# Side-chain swaps in a minibinder against a putative pyruvate, phosphate dikinase regulatory protein

The surface covered by the binder was a mostly helical patch of the putative pyruvate, phosphate dikinase regulatory protein, where aromatic and aliphatic side chains lay among charged ones. The binder was a helical miniprotein of 86 residues. All structures and binding effects described here were computed, not measured.

Target sequence: MGEVILHLVSEATGQALEAVMRACSAQFQGAAFSPRNWNLIRTRVQVARVLAGIGDEPGPVLSSLTSPDLQNMLRMGCARMGVQVKNILDGTIHFLEQQTGIVAERHPGGQYVMDDTYRRRIDAMQYVISHDDGQKTTDLTKADVVLVGVSRTSKTPTCFYLANRGIRAANIPLVPHAPLPAALQDFPGLVVGLTIDPYTLLEIRRSRVGMMLPGRSIATPGMSATSVRPYIDPQSVQEELQWARRLCTRHKWPVINVTHRSVEETAAAIIDMLEHDGVTGTSPDLDWPGP

Starting binder: MSPEEVQRIVNLIDKVSFKMLTGSFSVSFALEVYDTLIEELMAIGQKDKAIEFADIAIKKAREDAGPEEEELVDWYEEHFQEIVSQ

Predicted starting complex, target first:
């Protein structure tokens, strides 16, 4: 019997799944298993990539995914390809539920998921839409969390992602020389600052300006050189980010650097903060990585 | 559910869908929101609208998707078809 391709799908490092596979494979004389490891699989996007990889090299699949949604997606995709998938945790979890009478929570790595009925998600999205312009700060009493940051730090997409998890998120831009809304200063819940590498922010802002003004210099009739220049000036961008960081430090707001995080990863970090403590300064501060 | 409450929710879904279809969101996130909207439309008895929106959503997602996102869109297309056929 030749080499058998075996796909190992894990929401974490895959160490437990690999250990189980090594123990089990020792019982097969004449078989050589060739593992394909898929680690840190926690999103539908990542499961889709796994399914594409399985399509390229078909073989049996072992999974340690705990999310019913992701496991169902994996199972359905494998079925469409005629590939068998086995979840190594399901039987044991089911056994423990029967022995204890306690229903397993079945969510990835301690992630917190608020009530996420479809109606609640849509209501949370309405909240985001009505507060997206940054000018409506008086209704923070309904917010579960407030996101602050300078322009182009992914506040709006992150708010929508949180809303799709049933969390009402307010988006308040940090603008130099503008006073903070009084409601924000007195907000009793979690306020999270979003920040980004100065170079990455500069690239994003320069690309944005280029898209709005194709075939023109940076200065256009609808945008003065004095208003565009600070927006895309390296020193001005760096000073803006430093000012925003100092503001967050003064208020003891935790800060998340989004440079190397997807919107989903940023939202997950915020959800984790909501699960551990509603009080600022008690979760890990994700300090600004210095130049 | 009253016809007035159904219409309120439909109007809300229209606002959210317009924002998603005209905004700059990743294909993966847009599809997650489309899923939420389609499920709610089915839950409030708006099957014809859910079918119509599913077609619009997939069309938009395919226009926006790069090669690396084709399997994701394929999965969502099948998923939406399953939801609306209930």
């Amino acid at each position: 019997m030749g080499e058998v391709i075996l796909h190992l799908v894990s929401e974490a490092t895959g160490q437990a799944l690999e250990a189980v596979m090594r123990a089990c494979s020792a019982q097969f004389q004449g078989a050589a298993f060739s593992p394909r490891n898929w680690n840190l699989i926690r999103t539908r996007v990542q499961v889709a990539r796994v399914l594409a990889g399985i399509g390229d090299e078909p073989g049996p699949v072992l999974s340690s995914l705990t999310s019913p949604d992701l496991q169902n997606m994996l199972r359905m995709g494998c079925a469409r390809m005629g590939v068998q998938v086995k979840n190594i945790l399901d039987g044991t979890i089911h056994f423990l539920e029967q022995q204890t009478g306690i229903v397993a929570e079945r969510h990835p790595g301690g992630q917190y998921v608020m009530d996420d009925t479809y109606r609640r998600r849509i209501d949370a999205m309405q909240y985001v839409i009505s507060h997206d312009d940054g000018q409506k700060t008086t209704d923070l009493t309904k917010a579960d969390v407030v996101l602050v940051g300078v322009s182009r730090t992914s506040k709006t997409p992150t708010c929508f992602y949180l809303a799709n998890r049933g969390i009402r998120a307010a988006n308040i831009p940090l603008v130099p020389h503008a006073p903070l809304p009084a409601a924000l200063q007195d907000f009793p819940g979690l306020v999270v600052g979003l920040t980004i590498d100065p170079y990455t922010l500069l690239e994003i802002r320069r690309s944005r300006v280029g898209m709005m003004l194709p075939g023109r210099s940076i200065a256009t009739p609808g945008m003065s050189a004095t208003s565009v220049r600070p927006y895309i000036d390296p020193q001005s961008v760096q000073e803006e980010l430093q000012w925003a960081r100092r503001l967050c430090t003064r208020h003891k707001w935790p800060v998340i650097n989004v440079t190397h995080r997807s919107v989903e990863e940023t939202a997950a970090a915020i959800i984790d903060m909501l699960e551990h403590d509603g009080v600022t300064g008690t979760s890990p501060d994700l300090d600004w990585p210095g130049p | 559910m009253s016809p007035e409450e159904v219409q309120r929710i439909v109007n809300l879904i229209d606002k959210v869908s317009f924002k998603m279809l005209t905004g700059s969101f990743s294909v993966s996130f847009a599809l997650e929101v489309y899923d939420t909207l389609i499920e709610e439309l089915m839950a409030i008895g708006q099957k014809d609208k859910a079918i119509e929106f599913a077609d619009i959503a997939i069309k938009k997602a395919r226009e926006d998707a790069g090669p690396e996102e084709e399997e994701l869109v394929d999965w969502y297309e099948e998923h939406f078809q399953e939801i609306v056929s209930q």

Each round modified the parent sequence, meaning the best design up to that point.

## Round 1: F29→W

Introducing F29→W into the binder sharply lowered its predicted affinity. F29, on binder helix 2, had rested against target F160 and Y161, but with tryptophan there the complex could not be modelled reliably. The larger indole ring probably needed more room than the site offered. The parent sequence was kept.

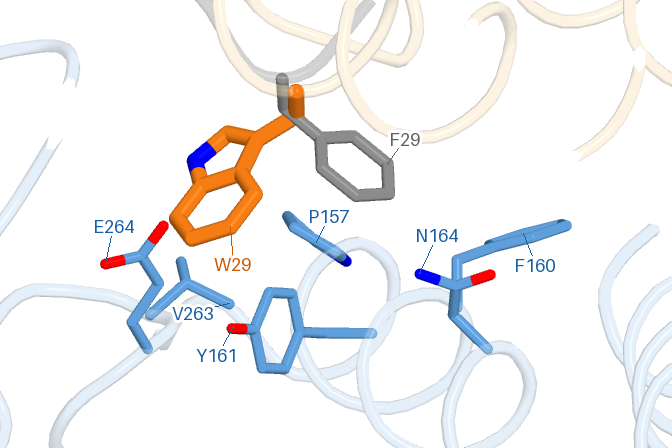
F29→W, with the old side chain in gray, the new one in orange, and target P157, F160, Y161, N164, V263 and E264 in blue. Each close-up shows one of several predicted models, with close polar atoms joined by dashes; a bond that most other predictions lack is treated as absent in the text.

## Round 2: E39→K

For the binder carrying E39→K, predicted association was favored over the parent sequence. On helix 2, both side chains lay against target Y118, while elsewhere binder F29 gained contact with target N164 and binder E32 was no longer close to the like-charged target E264. The lysine itself sat near target R44, another positive charge, so local charge pairing did not explain the gain. K39 was carried forward.

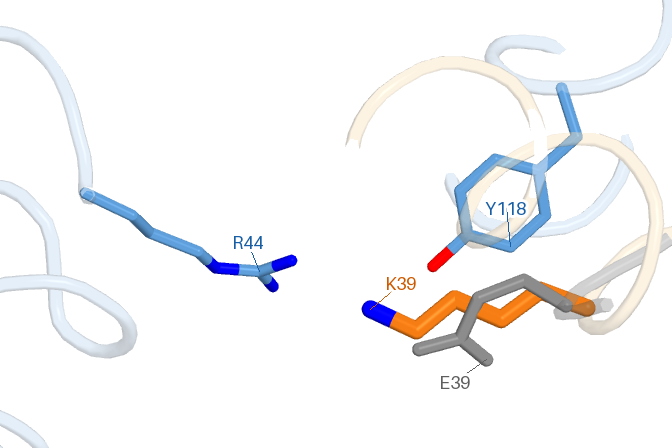
E39→K beside target R44 and Y118.

## Round 3: F25→V

The computed result for F25→V was much weaker binding. F25, in the loop before binder helix 2, had covered target P157 and F160, and the valine variant yielded no dependable bound structure. A short, branched side chain presumably could not replace the broad contact that a phenyl ring makes with proline and another aromatic ring. F25 stayed.

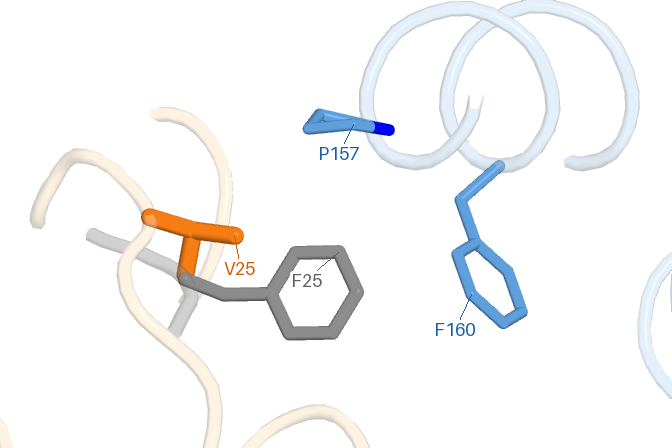
F25→V with target P157 and F160.

## Round 4: A43→R

For the A43→R variant, predicted binding came out about level with the parent sequence. The helix 2 alanine had made no lasting target contact, and arginine only grazed target Y118. Elsewhere, binder K15 reached target I129 and binder E32 hydrogen-bonded to target N164, but helix 1 lost packing against target R119 and I122. These changes may have cancelled out, and the swap was dropped.

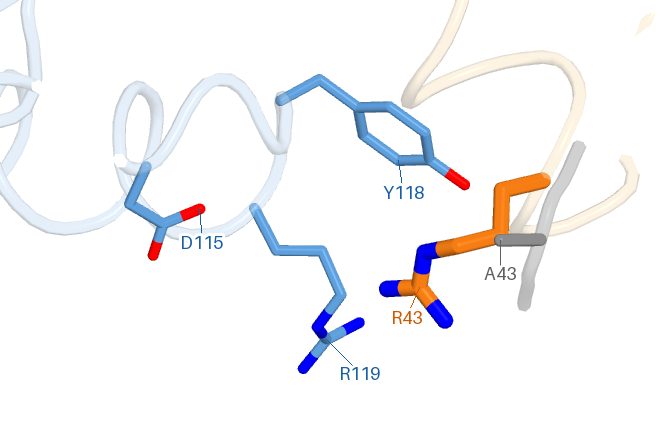
A43→R near target D115, Y118 and R119.

## Round 5: F29→V

Variant F29→V behaved as an improved binder in the prediction. Phenylalanine had contacted target F160, Y161 and N164, whereas valine sat against Y161 and V263. Nearby, binder E32 gained a backbone hydrogen bond with target N164 and binder T36 met target M125, although some packing on target I122 and I129 was lost.

Together with the tryptophan result, this suggested that a compact hydrophobic residue let helix 2 settle more comfortably. V29 joined the parent sequence.

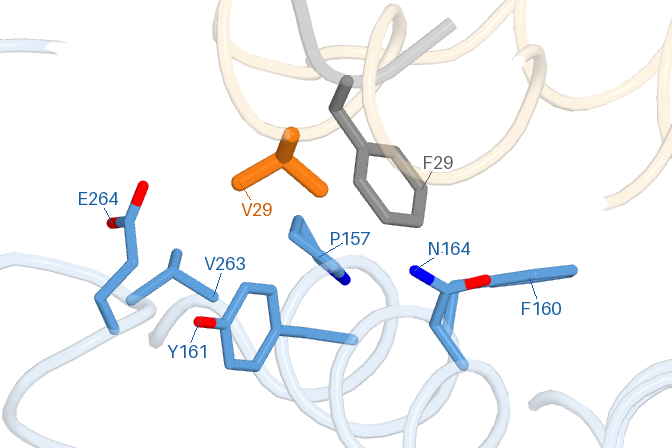
F29→V among target P157, F160, Y161, N164, V263 and E264.

## Round 6: E32→W

In the E32→W variant, the binder's modelled hold on the target was far weaker. The helix 2 glutamate had lain against target Y161, near the negative charge of target E264. Tryptophan kept the Y161 contact and the backbone hydrogen bond with target N164, and added packing against target N164 and R165.

Binder V29, however, lost touch with target Y161. The bulky ring may have disturbed its neighbor, though the contacts alone did not account for so large a loss. E32 was retained.

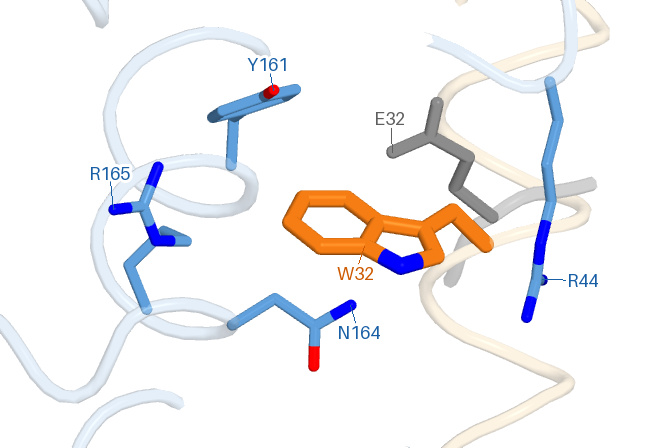
E32→W with target R44, Y161, N164 and R165.

## Round 7: E32→L

Introducing E32→L greatly lowered the binder's predicted affinity. Glutamate had engaged target Y161 and N164, but no trustworthy complex emerged for leucine, leaving no new contacts to compare. Removing the negative charge near target E264 was evidently not enough to help, and leucine's branched shape may have fitted poorly. The parent sequence stood.

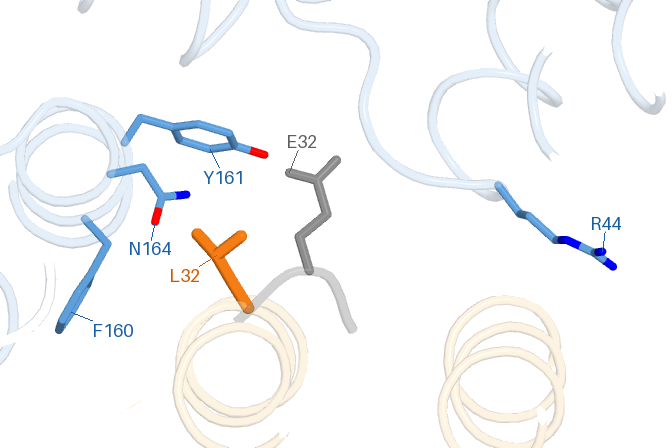
E32→L with target R44, F160, Y161 and N164.

## Round 8: E40→I

With E40→I, computed association was favored over the parent sequence. This helix 2 glutamate had formed a salt bridge with target R119 in the starting design, but in the parent sequence it only leaned on target I122. Isoleucine contacted both target Y118 and I122, plausibly suiting that nonpolar surface better than an unpaired carboxylate.

On helix 1, binder I9 gained contact with target I122, and binder L12 with target M125 and I129, while L72 on binder helix 4 parted from target R44. I40 was carried forward.

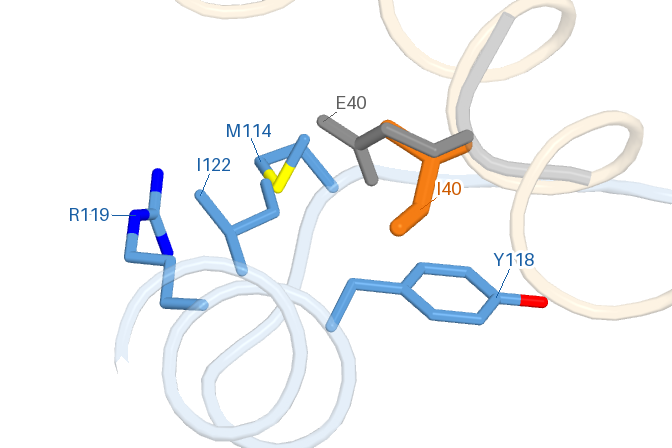
E40→I beside target M114, Y118, R119 and I122.

## Round 9: I44→T

Computed binding for I44→T was essentially unaltered. Either side chain at this helix 2 position only brushed target M114, so a smaller, more polar residue probably had little to disrupt. A new contact between binder W75 and target R44 brought no clear benefit, and the binder kept I44.

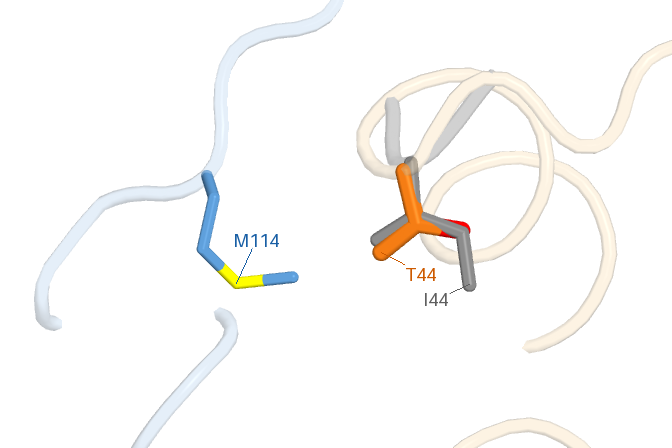
I44→T next to target M114.

## Round 10: E32→M

For the E32→M variant, the prediction was near parity with the parent sequence. Methionine lay against target Y161 and N164, giving up glutamate's hydrogen bonds to them and its contact with target R44, but also removing the like-charge pairing with target E264. Binder helix 4 gained contacts, while binder L12, V29 and V33 lost some.

The negative charge thus appeared dispensable. Methionine and glutamate both have flexible, unbranched stems, which might explain why they fitted where leucine and tryptophan had not, although those swaps were made in an earlier parent sequence. E32 stayed.

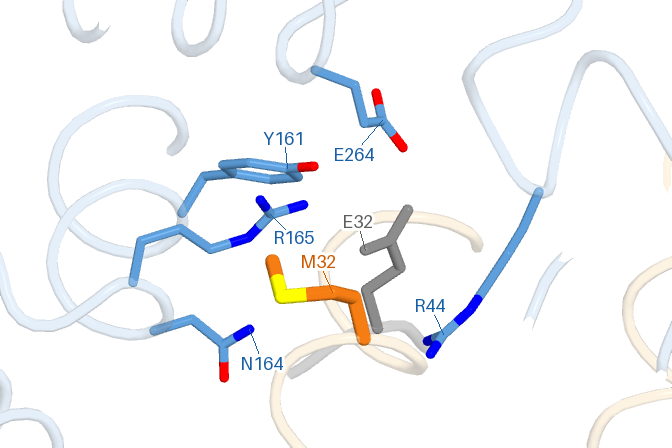
E32→M with target R44, Y161, N164, R165 and E264.

## Round 11: K39→L

Variant K39→L was predicted to bind about as well as the parent sequence. Lysine had touched target Y112 and Y118 while sitting near target R44. Leucine kept only the Y112 contact, and binder T36 lost its hydrogen bond to target R121. Since a neutral residue matched lysine, the gain in round 2 may have come from removing glutamate more than from adding positive charge. K39 was kept.

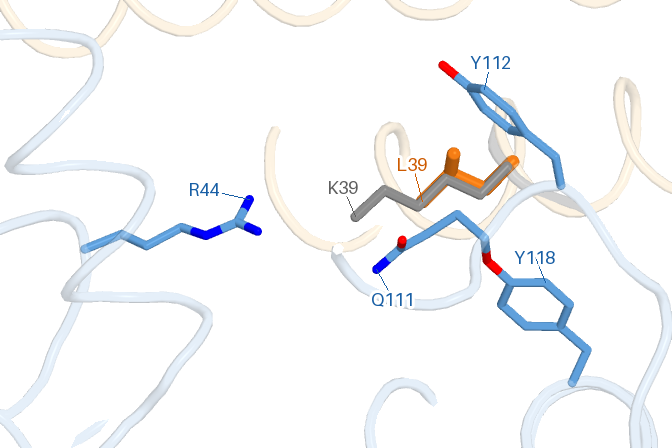
K39→L near target R44, Q111, Y112 and Y118.

## Round 12: E78→D

In the E78→D variant, the binder's computed hold was about unchanged. Both acids formed a salt bridge from helix 4 to target R80, and binder L72 picked up contact with target V45. The charge pair apparently tolerated the shorter side chain. The swap was not adopted.

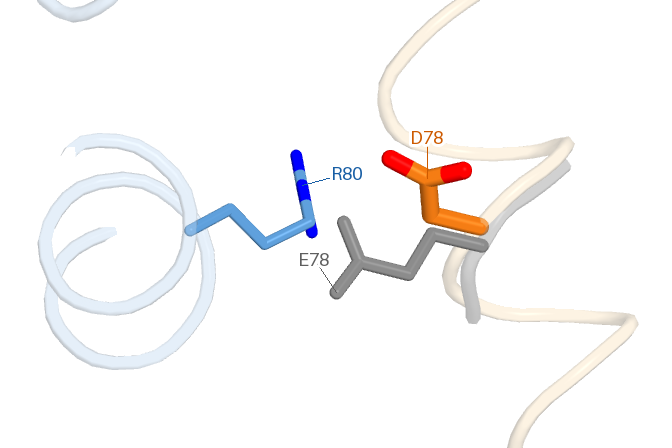
E78→D with target R80.

## Round 13: R8→I

Introducing R8→I left predicted affinity roughly where it was. The helix 1 arginine had only skimmed target I122 and Q126, and isoleucine made no persistent contact, suggesting a peripheral position. Helix 4 gained packing against target R44 and V45, while binder L12 lost contact with target I129. R8 remained.

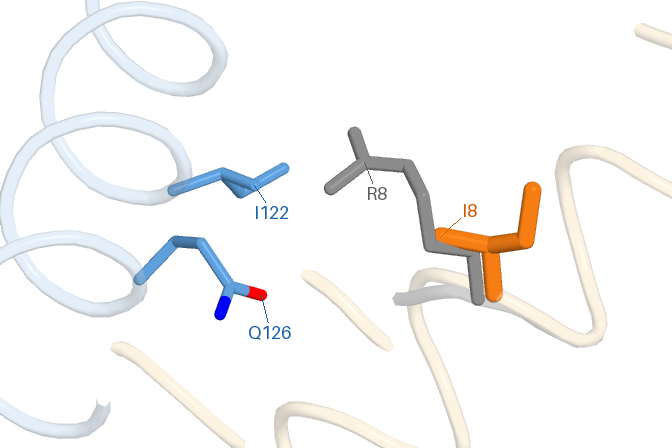
R8→I near target I122 and Q126.

## Round 14: V33→I and Y76→K

For the binder carrying both V33→I and Y76→K, predicted association was favored over the parent sequence. On helix 2, valine had touched only target N164, while the longer isoleucine also reached target F160. On helix 4, tyrosine had packed against and hydrogen-bonded to target R44, whereas lysine found no stable partner on the target.

Elsewhere, binder S24 gained a hydrogen bond to target R152 and binder V29 met target E264. Binder M20 left target F160, and binder E32 lost its links to target R44 and N164. Fuller hydrophobic packing at position 33 was a plausible cause of the gain, but neither swap was tested alone. Both were carried forward.

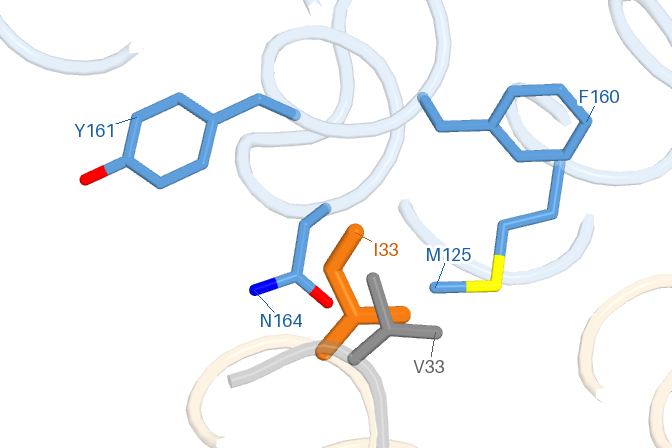
V33→I among target M125, F160, Y161 and N164.

## The design with F29→V, V33→I, E39→K, E40→I and Y76→K

The best design combined these five swaps. It was predicted to bind far better than the start, and its interface was modelled with confidence.

Final binder: MSPEEVQRIVNLIDKVSFKMLTGSFSVSVALEIYDTLIKILMAIGQKDKAIEFADIAIKKAREDAGPEEEELVDWKEEHFQEIVSQ

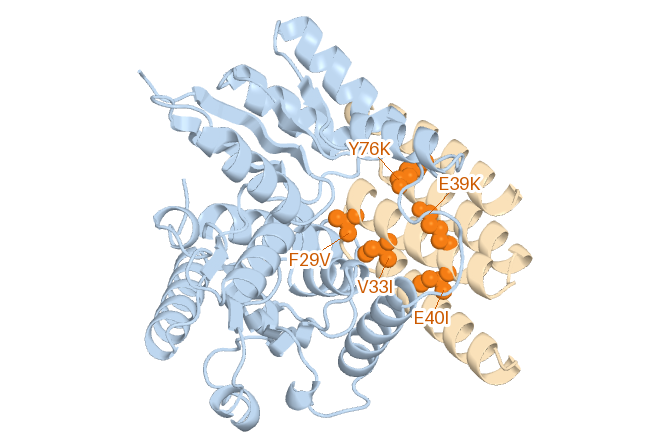
The whole final complex, with the target in pale blue, the binder in pale orange, and side chains that differ from the start as orange spheres.

## What the predictions favored

The predictions favored a largely hydrophobic binder face spanning two target patches. Binder I9, L12, V16, L37 and I40 covered the target helix bearing Y118, I122, M125 and I129, where isoleucine outperformed glutamate at binder position 40. Binder F25, V29 and I33 covered target P157, F160, Y161, N164 and V263. Hydrogen bonds from binder S24, S28, E32 and T36 supplemented this packing.

Size preferences were local: binder position 25 favored an aromatic ring over valine, while position 29 favored the reverse. Position 32 accepted flexible glutamate or methionine, and position 39 accepted lysine or leucine. The swaps tried at binder positions 8, 43, 44 and 78 made little predicted difference. The computed choices to avoid were glutamate at 39 or 40 and, above all, valine at 25, tryptophan at 29, and tryptophan or leucine at 32.